Researcher: The target is a BRCT domain of Xenopus laevis DNA topoisomerase 2-binding protein 1-A: SKEETLKERRFQLSSLDPQERIDYSQLIEELGGVVIEKQCFDPSCTHIVVGHPLRNEKYLASMAAGKWVLHRSYLEACRAAKRFIQEEDYEW

The starting binder is a nanobody: QVQLQESGGGLVQPGGSLRLSCAASGTTIRLYFMGWYRQAPGKERELVASIARRDTTVYAESVEGRFTISRDNVKNTLYLQMNSLKPEDTAMYYCRDLVTDSWGQGTQVTVSS

Modelled complex:
């Protein structure tokens, strides 16, 4: 399991209200993830959480190949579980 | 646009059960990502249970094994079955459609001896 200990979860937050961004950033850090503060897409991210699905979905899909593009419900479920959960059922 | 209405709250003794319902109405209803939240006096609102598109469920540690979330897409209704209720479960309970970011107005659950 040595490779598993080297994986870092790096999140970008897109199209979320300012209050949500602050709240989710705190949650991600509490759970051991990293929040990338840069406003434009950062290819070093592993996860992108998108609040408003229709505004830039096509653009994000073209840039985010190989990344988890998730609904905010992913983070809400992580909050309840107090850990990062499997991403698959929370993809757009 | 979706409107959500909770029902089923009330006063119950410790160890009792309640079933909450959240009826959804509106023009296009899918109920893909839904959650039950609660807020006790003096505490922050917390997610109690969530259900995802393929019925994957997640529960807060404090309710796991006692509460069950489910949904009925024919009736457009979300449920929370609450068993073995404890005084610390006392709270206003809300349903939320996480796709539309819509909330119900809440239903009070009070567990008191």
């Amino acid at each position: 399991s040595k490779e598993e200990t080297l994986k870092e979860r790096r999140f970008q937050l897109s199209s979320l209200d300012p209050q949500e961004r602050i709240d989710y950033s705190q949650l991600i850090e509490e759970l051991g993830g990293v929040v990338i503060e840069k406003q434009c897409f950062d290819p070093s991210c592993t996860h992108i959480v998108v609040g408003h699905p229709l505004r830039n979905e096509k653009y994000l899909a073209s840039m985010a190949a190989g990344k988890w593009v998730l609904h905010r419900s992913y983070l809400e479920a992580c909050r309840a579980a107090k850990r990062f959960i499997q991403e698959e059922d929370y993809e757009w | 646009q979706v409107q959500l209405q909770e029902s089923g709250g009330g006063l119950v003794q410790p160890g009792g059960s309640l079933r909450l319902s959240c009826a959804a109405s509106g023009t296009t209803i899918r109920l893909y990502f839904m959650g039950w939240y609660r807020q006790a006096p003096g505490k922050e609102r917390e997610l109690v249970a969530s259900i995802a598109r393929r019925d994957t469920t997640v529960y807060a540690e404090s309710v796991e094994g006692r509460f069950t979330i489910s949904r009925d897409n024919v009736k457009n209704t979300l449920y929370l079955q609450m068993n073995s209720l404890k005084p610390e479960d006392t709270a206003m309970y809300y349903c939320r459609d996480l796709v539309t970011d819509s909330w119900g107005q809440g239903t009070q659950v009070t567990v008191s001896s």

Where do they meet?

Modeller: Numbering each chain sequentially, without an antibody scheme, the site includes the target's His71, a helix from Arg72 to Ala81, and an acidic loop around Asp89 and Tyr90. The binder's CDR2 reaches both loop and helix, CDR3 and the framework lie along the helix, and CDR1 contributes Phe33. Every structure and outcome here is a prediction, with no measured affinity behind it.

Researcher: Each round is compared with the best design so far, the reference. Does binding survive valine in place of Phe33 and asparagine in place of Arg54 intact?

Modeller: No, it is predicted to weaken greatly. Phe33 rests against the target's His71, Ser73 and Tyr90, while Arg54 forms a salt bridge with its Asp89. The variant has no reliable pose, and losing either the ring or the charge could be responsible.

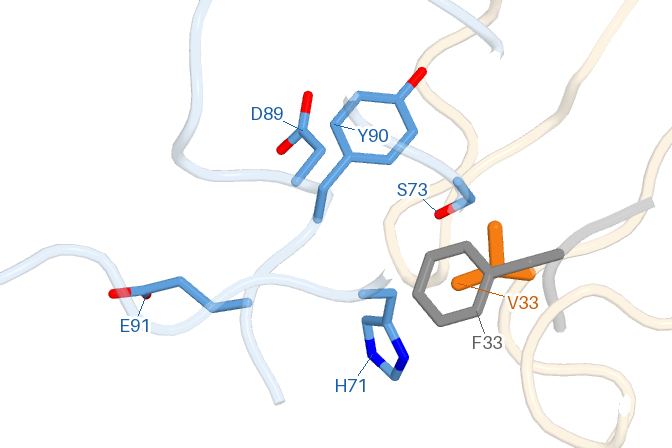
Valine in place of Phe33 near target His71, Ser73 and Tyr90, with the old side chain gray, the new one orange and target residues blue. Each close-up shows one of several predicted models, with close polar atoms joined by dashes; the discussion ignores those that don't recur across predictions.

Researcher: What consequence does asparagine in place of Arg54 have alongside histidine in place of Val58?

Modeller: Predicted binding becomes much weaker, with no settled placement. The bridge to target Asp89 again loses its positive partner, and histidine may be too bulky where Val58 meets target Ala77.

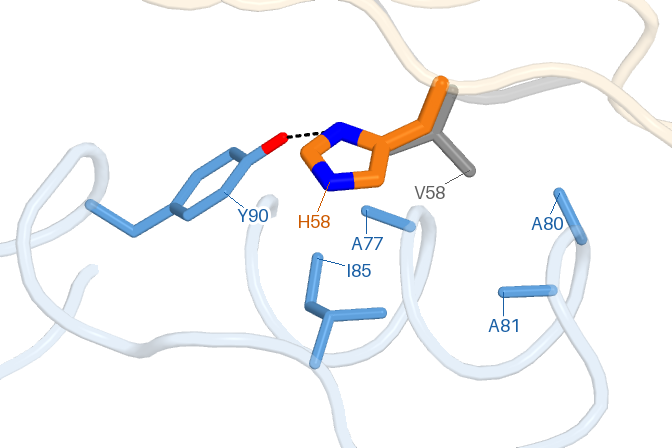
Histidine in place of Val58, near target Ala77, Ala80 and Ala81.

Researcher: What do valine in place of Tyr59 and glutamine in place of Asp101 do to the strength of the complex?

Modeller: They are predicted to strengthen it, and both enter the reference. Position 59 in CDR2 only grazes the helix before and after. In CDR3, Asp101 sits near the target's similarly charged Glu20, whereas neutral glutamine lies against its Arg72. Relief of repulsion is plausible, though neither swap is isolated. Meanwhile, binder Arg96 loses both its bridge to target Glu76 and its unfavorable closeness to target Arg72.

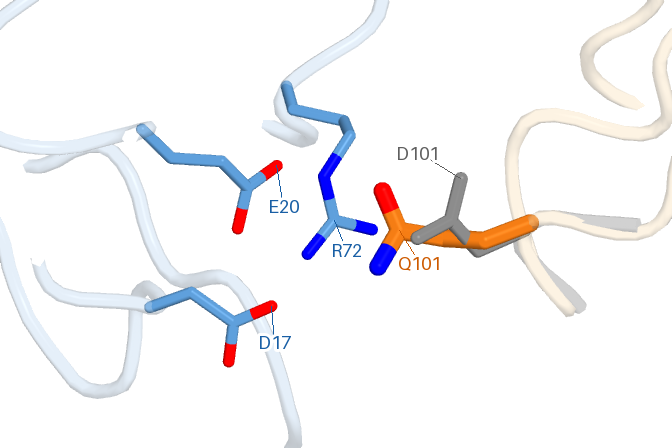
Glutamine in place of Asp101, near target Asp17, Glu20 and Arg72.

Researcher: Is isoleucine in place of Leu98 likely to strengthen binding?

Modeller: No, it is expected to weaken it. This CDR3 leucine touches target Ser73 and makes backbone hydrogen bonds to target His71 and Arg72. Isoleucine adds packing against Arg72 but loses the His71 bond, perhaps because branching nearer the backbone shifts the loop.

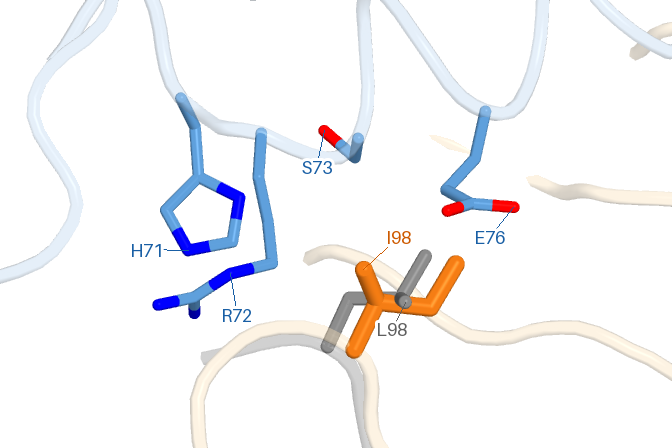
Isoleucine in place of Leu98, near target His71, Arg72 and Ser73.

Researcher: Give a verdict on asparagine in place of Ser50 with leucine in place of Val58: tighter, looser or the same?

Modeller: Far looser in the prediction, with no dependable pose. In CDR2, Ser50 just brushes target Ala77 and Tyr90, and Val58 sits against target Ala77 and Ala81. Both replacements are larger and may crowd the helix.

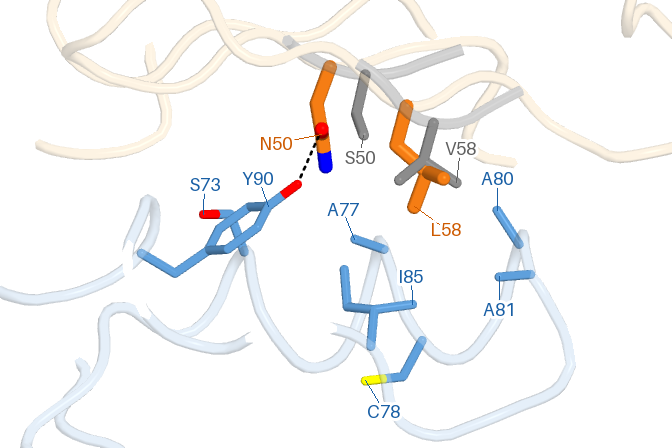
Asparagine in place of Ser50 and leucine in place of Val58, near target Ala77, Ala81 and Tyr90.

Researcher: Tryptophan in place of Ser50, with aspartate in place of Gln101, would impair recognition. True?

Modeller: True, and severely in the model, which finds no convincing complex. Aspartate replaces the glutamine lying against target Arg72, but the starting design docks with that same aspartate. Suspicion therefore falls more on tryptophan, which may not fit beside target Ala77 and Tyr90.

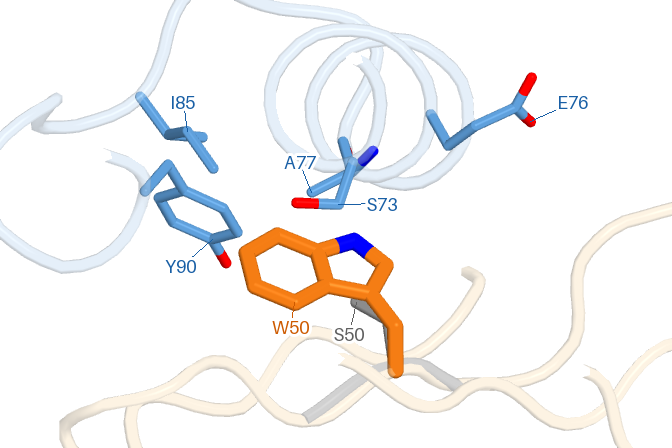
Tryptophan in place of Ser50, laid onto the reference pose near target Ser73, Ala77 and Tyr90.

Researcher: Does binding survive arginine in place of Ser50 and glycine in place of Arg54?

Modeller: No, predicted binding falls sharply and the pose is uncertain. In the reference, Arg54 forms salt bridges with target Glu88 and Asp89. Glycine cannot, and an arginine at position 50, facing uncharged residues, seems no substitute.

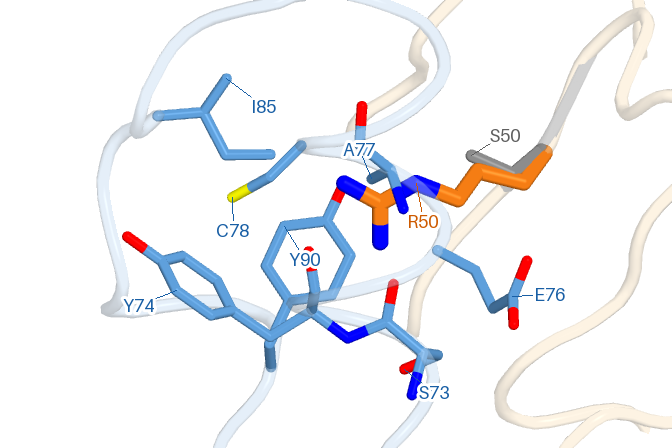
Arginine in place of Ser50, laid onto the reference pose near target Glu76, Ala77 and Tyr90.

Researcher: What follows from glutamate in place of Arg54 and tyrosine in place of Arg96?

Modeller: Much weaker computed binding, without a clear pose. Glutamate would bring negative charge toward the target's Glu88 and Asp89, so repulsion is likely. Arg96 in CDR3 only skims target Glu76, but its replacement may contribute too.

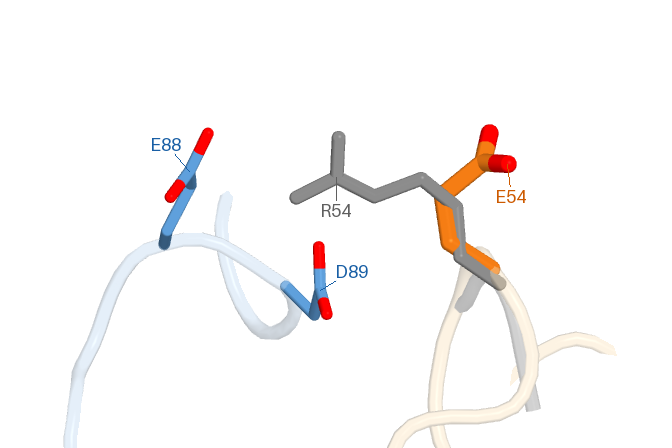
Glutamate in place of Arg54, near target Glu88 and Asp89.

Researcher: What does tyrosine in place of Phe33 do to the complex?

Modeller: It weakens it in the prediction. The ring still meets target His71 and Ser73, and gains a hydrogen bond to the backbone of target Glu91, but no longer rests on target Tyr90. An added hydrogen bond apparently need not repay the cost of accommodating a hydroxyl.

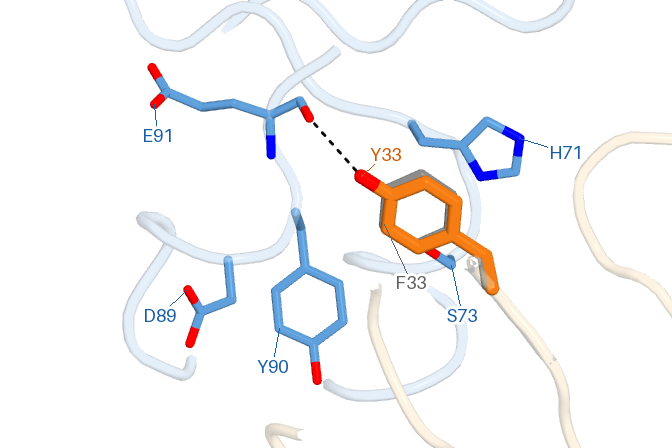
Tyrosine in place of Phe33, near target His71, Ser73, Tyr90 and Glu91.

Researcher: Is alanine in place of Val58 likely to strengthen binding?

Modeller: No, a large loss is predicted, and this swap alone leaves no trustworthy pose. Valine covers the target's Ala77 and Ala81, and alanine is probably too short to fill that nonpolar patch.

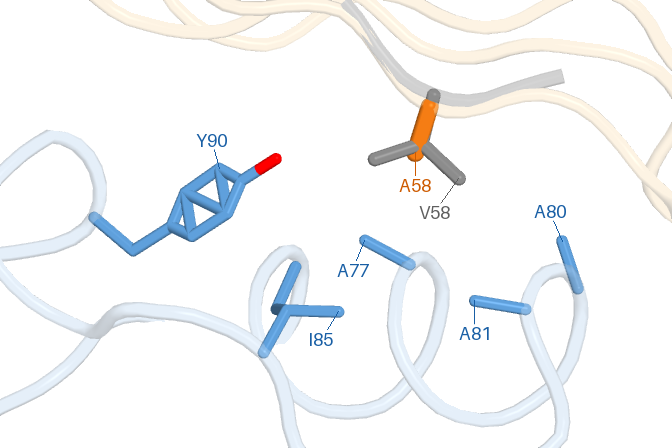
Alanine in place of Val58, near target Ala77, Ala80 and Ala81.

Researcher: Valine in place of Ser50 and asparagine in place of Arg53: tighter, looser or the same?

Modeller: Much looser, as modelled, with the docking unresolved. Arg53 in CDR2 lies against target Asp89, pairs with it backbone to backbone, and hydrogen bonds to the backbone of target Glu91. Asparagine lacks its reach and charge, although valine may also crowd position 50.

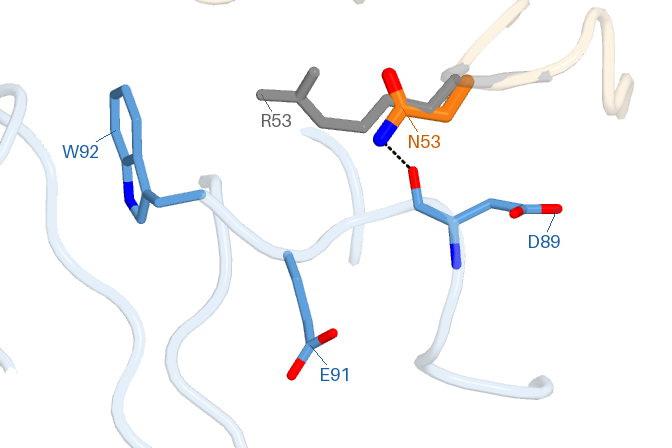
Asparagine in place of Arg53, near target Asp89, Glu91 and Trp92.

Researcher: Glutamate in place of both Thr56 and Val58 would impair recognition. True?

Modeller: True, predicted recognition suffers badly, and no firm pose emerges. Thr56 in CDR2 hydrogen bonds to target Asp89, which would probably repel glutamate. At position 58, a charge would face the helix's nonpolar alanines.

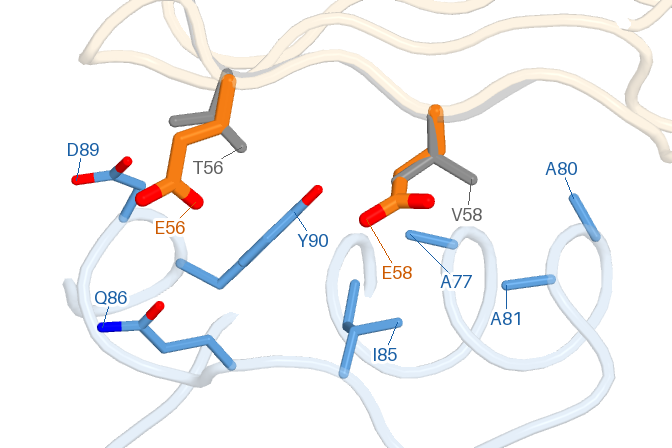
Glutamate in place of Thr56 and Val58, laid onto the reference pose near target Ala77, Ala81 and Asp89.

Researcher: Does binding survive serine in place of Arg96 intact?

Modeller: No, it is predicted to weaken. Arginine only skims target Glu76, and serine makes no lasting contact. Elsewhere, binder Tyr37 loses its hydrogen bond to Glu76 and binder Leu98 its bond to target His71, though binder Glu61 gains a backbone bond with target Ala80. Arg96 may help position its neighbors.

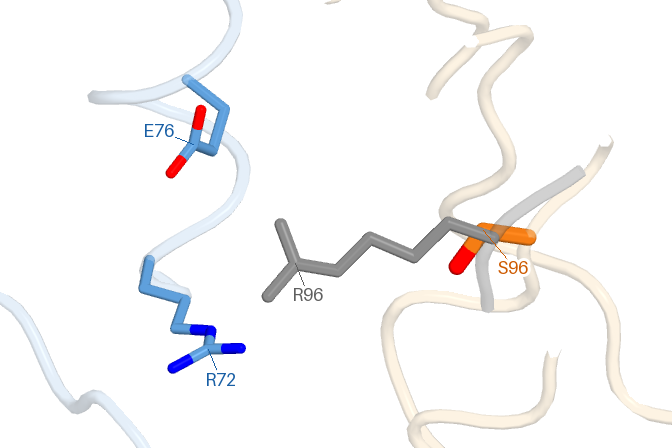
Serine in place of Arg96, near target Arg72 and Glu76.

Researcher: What consequence do isoleucine in place of Phe33 and threonine in place of Arg54 have?

Modeller: Modelled binding becomes far weaker, with no reliable placement. Threonine cannot form arginine's salt bridges to target Glu88 and Asp89, and branched isoleucine may sit poorly against target Ser73. Their effects cannot be separated.

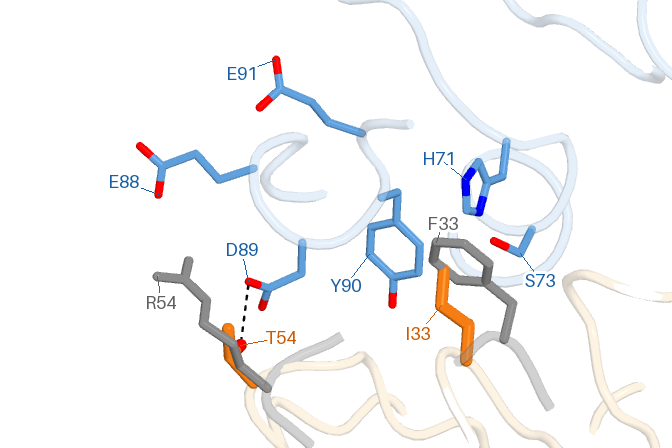
Isoleucine in place of Phe33 and threonine in place of Arg54, near target Ser73, Glu88, Asp89 and Tyr90.

Researcher: What do lysine in place of Val58 and alanine in place of Val99 do to the complex?

Modeller: They are expected to weaken it greatly, and its arrangement becomes uncertain. Val99 in CDR3 has only glancing contact with target His71 and Arg72, so the likelier cause is a long, charged lysine against target Ala77 and Ala81.

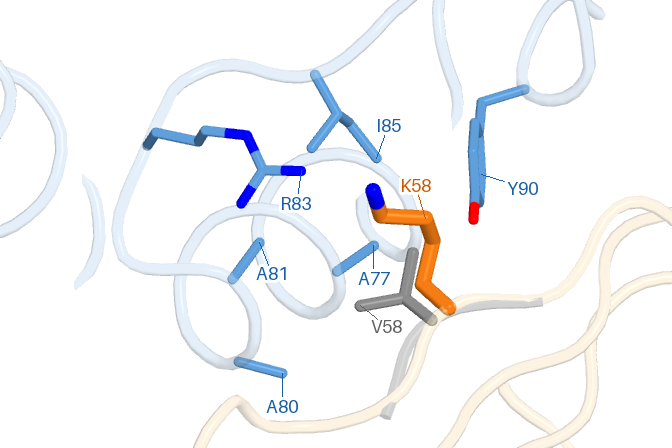
Lysine in place of Val58, near target Ala77, Ala81 and Arg83.

Researcher: Are aspartate in place of Phe33 and lysine in place of Arg53 likely to strengthen binding?

Modeller: Yes, the prediction improves, and both join the reference. Asp33 gives up the ring's contacts with target His71 and Tyr90, but stays against target Ser73 and hydrogen bonds to it. Lys53 keeps the positive charge, the contact with target Asp89 and the bond to target Glu91's backbone. It also leans on Glu91, while the backbone pairing with Asp89 drops out.

In CDR3, Leu98 trades its bond to target His71 for packing against target Glu76, and Val99 gains a backbone bond to target Arg72. The binder may be seating itself better, but neither swap can take the credit alone.

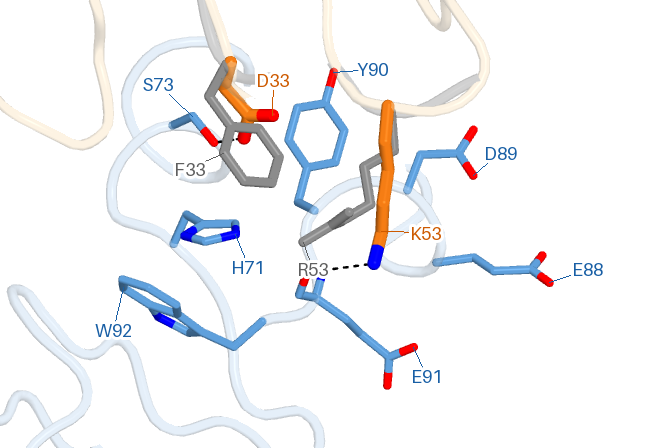
Aspartate in place of Phe33 and lysine in place of Arg53, near target Ser73, Asp89 and Glu91.

Researcher: Your verdict on histidine in place of Arg96 and lysine in place of Leu98?

Modeller: Far looser by prediction, with no credible pose. Arg96 lightly touches target Arg72 and Glu76, while Leu98 lies against target Ser73 and Glu76 and bonds through its backbone to Arg72. Lysine may spoil that fit by bringing positive charge near Arg72, and histidine may remove arginine's indirect support.

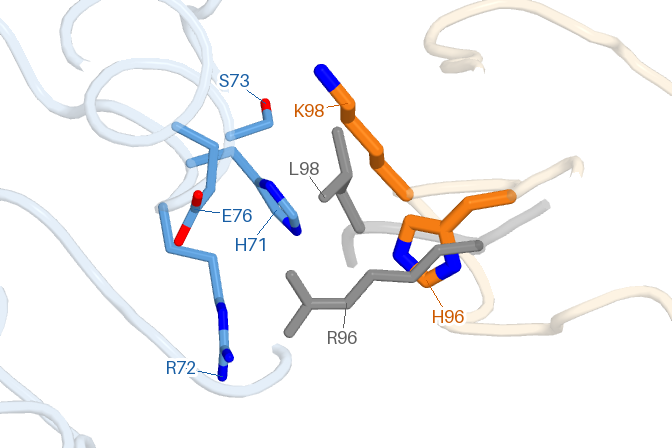
Histidine in place of Arg96 and lysine in place of Leu98, near target Arg72, Ser73 and Glu76.

Researcher: Asparagine in place of Gln101 would impair recognition. True?

Modeller: Not true; predicted recognition improves, and this becomes the reference. Both neutral amides rest against target Arg72, and binder Arg54 loses its packing against target Asp89. These contacts do not explain the gain.

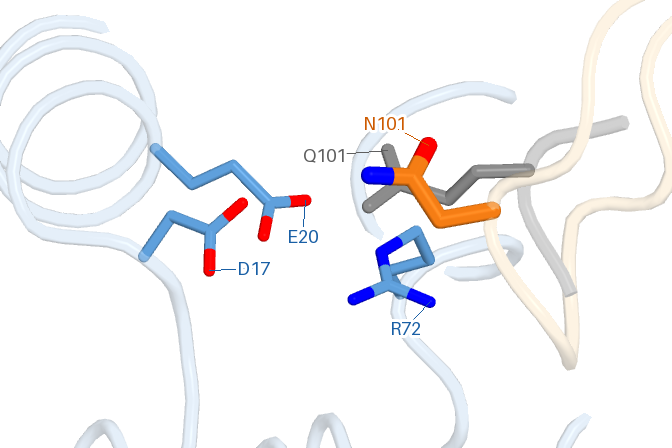
Asparagine in place of Gln101, near target Asp17, Glu20 and Arg72.

Researcher: Does binding survive leucine in place of Asp33 and proline in place of Thr56 intact?

Modeller: No, computed binding drops steeply and no pose is dependable. Neither new side chain can make the old hydrogen bonds, from Asp33 to target Ser73 and from Thr56 to target Asp89. Proline may also distort CDR2.

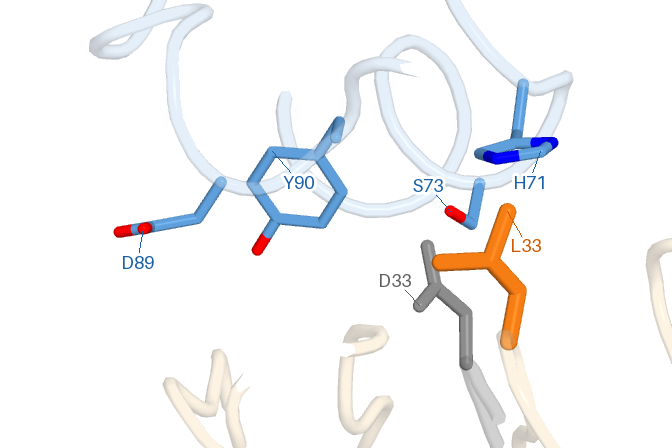
Leucine in place of Asp33, near target His71, Ser73 and Tyr90.

Researcher: Which design comes out best overall?

Modeller: The one carrying Asp33, Lys53, Val59 and Asn101, which has a confidently modelled interface and is predicted to bind far better than the start: QVQLQESGGGLVQPGGSLRLSCAASGTTIRLYDMGWYRQAPGKERELVASIAKRDTTVVAESVEGRFTISRDNVKNTLYLQMNSLKPEDTAMYYCRDLVTNSWGQGTQVTVSS

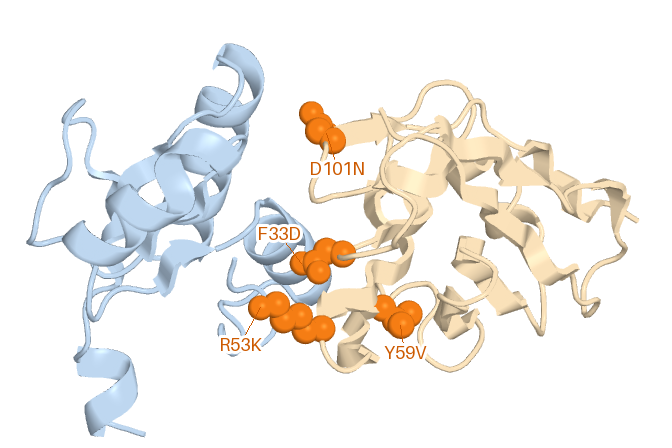
The whole final complex, with the target pale blue, the binder pale orange and side chains that differ from the start as orange spheres.

Researcher: What does this target want from a binder?

Modeller: The predictions favor positive charge and hydrogen bond donors facing its acidic loop. Binder Lys53 engages target Asp89 and Glu91, binder Arg54 bridges to target Glu88 and Asp89, and binder Thr56 hydrogen bonds to Asp89. Against the helix's alanines they favor a compact nonpolar valine at binder position 58, where alanine seems too small.

Around target Arg72, Ser73 and Glu76, they favor the binder's Leu98 over isoleucine, backbone bonds from positions 98 and 99, and a neutral amide at 101, preferably asparagine. Aspartate suits position 33, at least alongside Lys53. Binder Arg96 is worth keeping, and in the final model it bridges to target Glu20 and Glu76 despite lying near Arg72. The framework contributes too, with Tyr37 and Leu47 meeting target Glu76, and Glu61 pairing with target Lys82.

The predictions disfavor replacing the binder's Arg54 or Thr56, enlarging Ser50, or putting bulk or charge at position 58, though each of those warnings rests on paired swaps.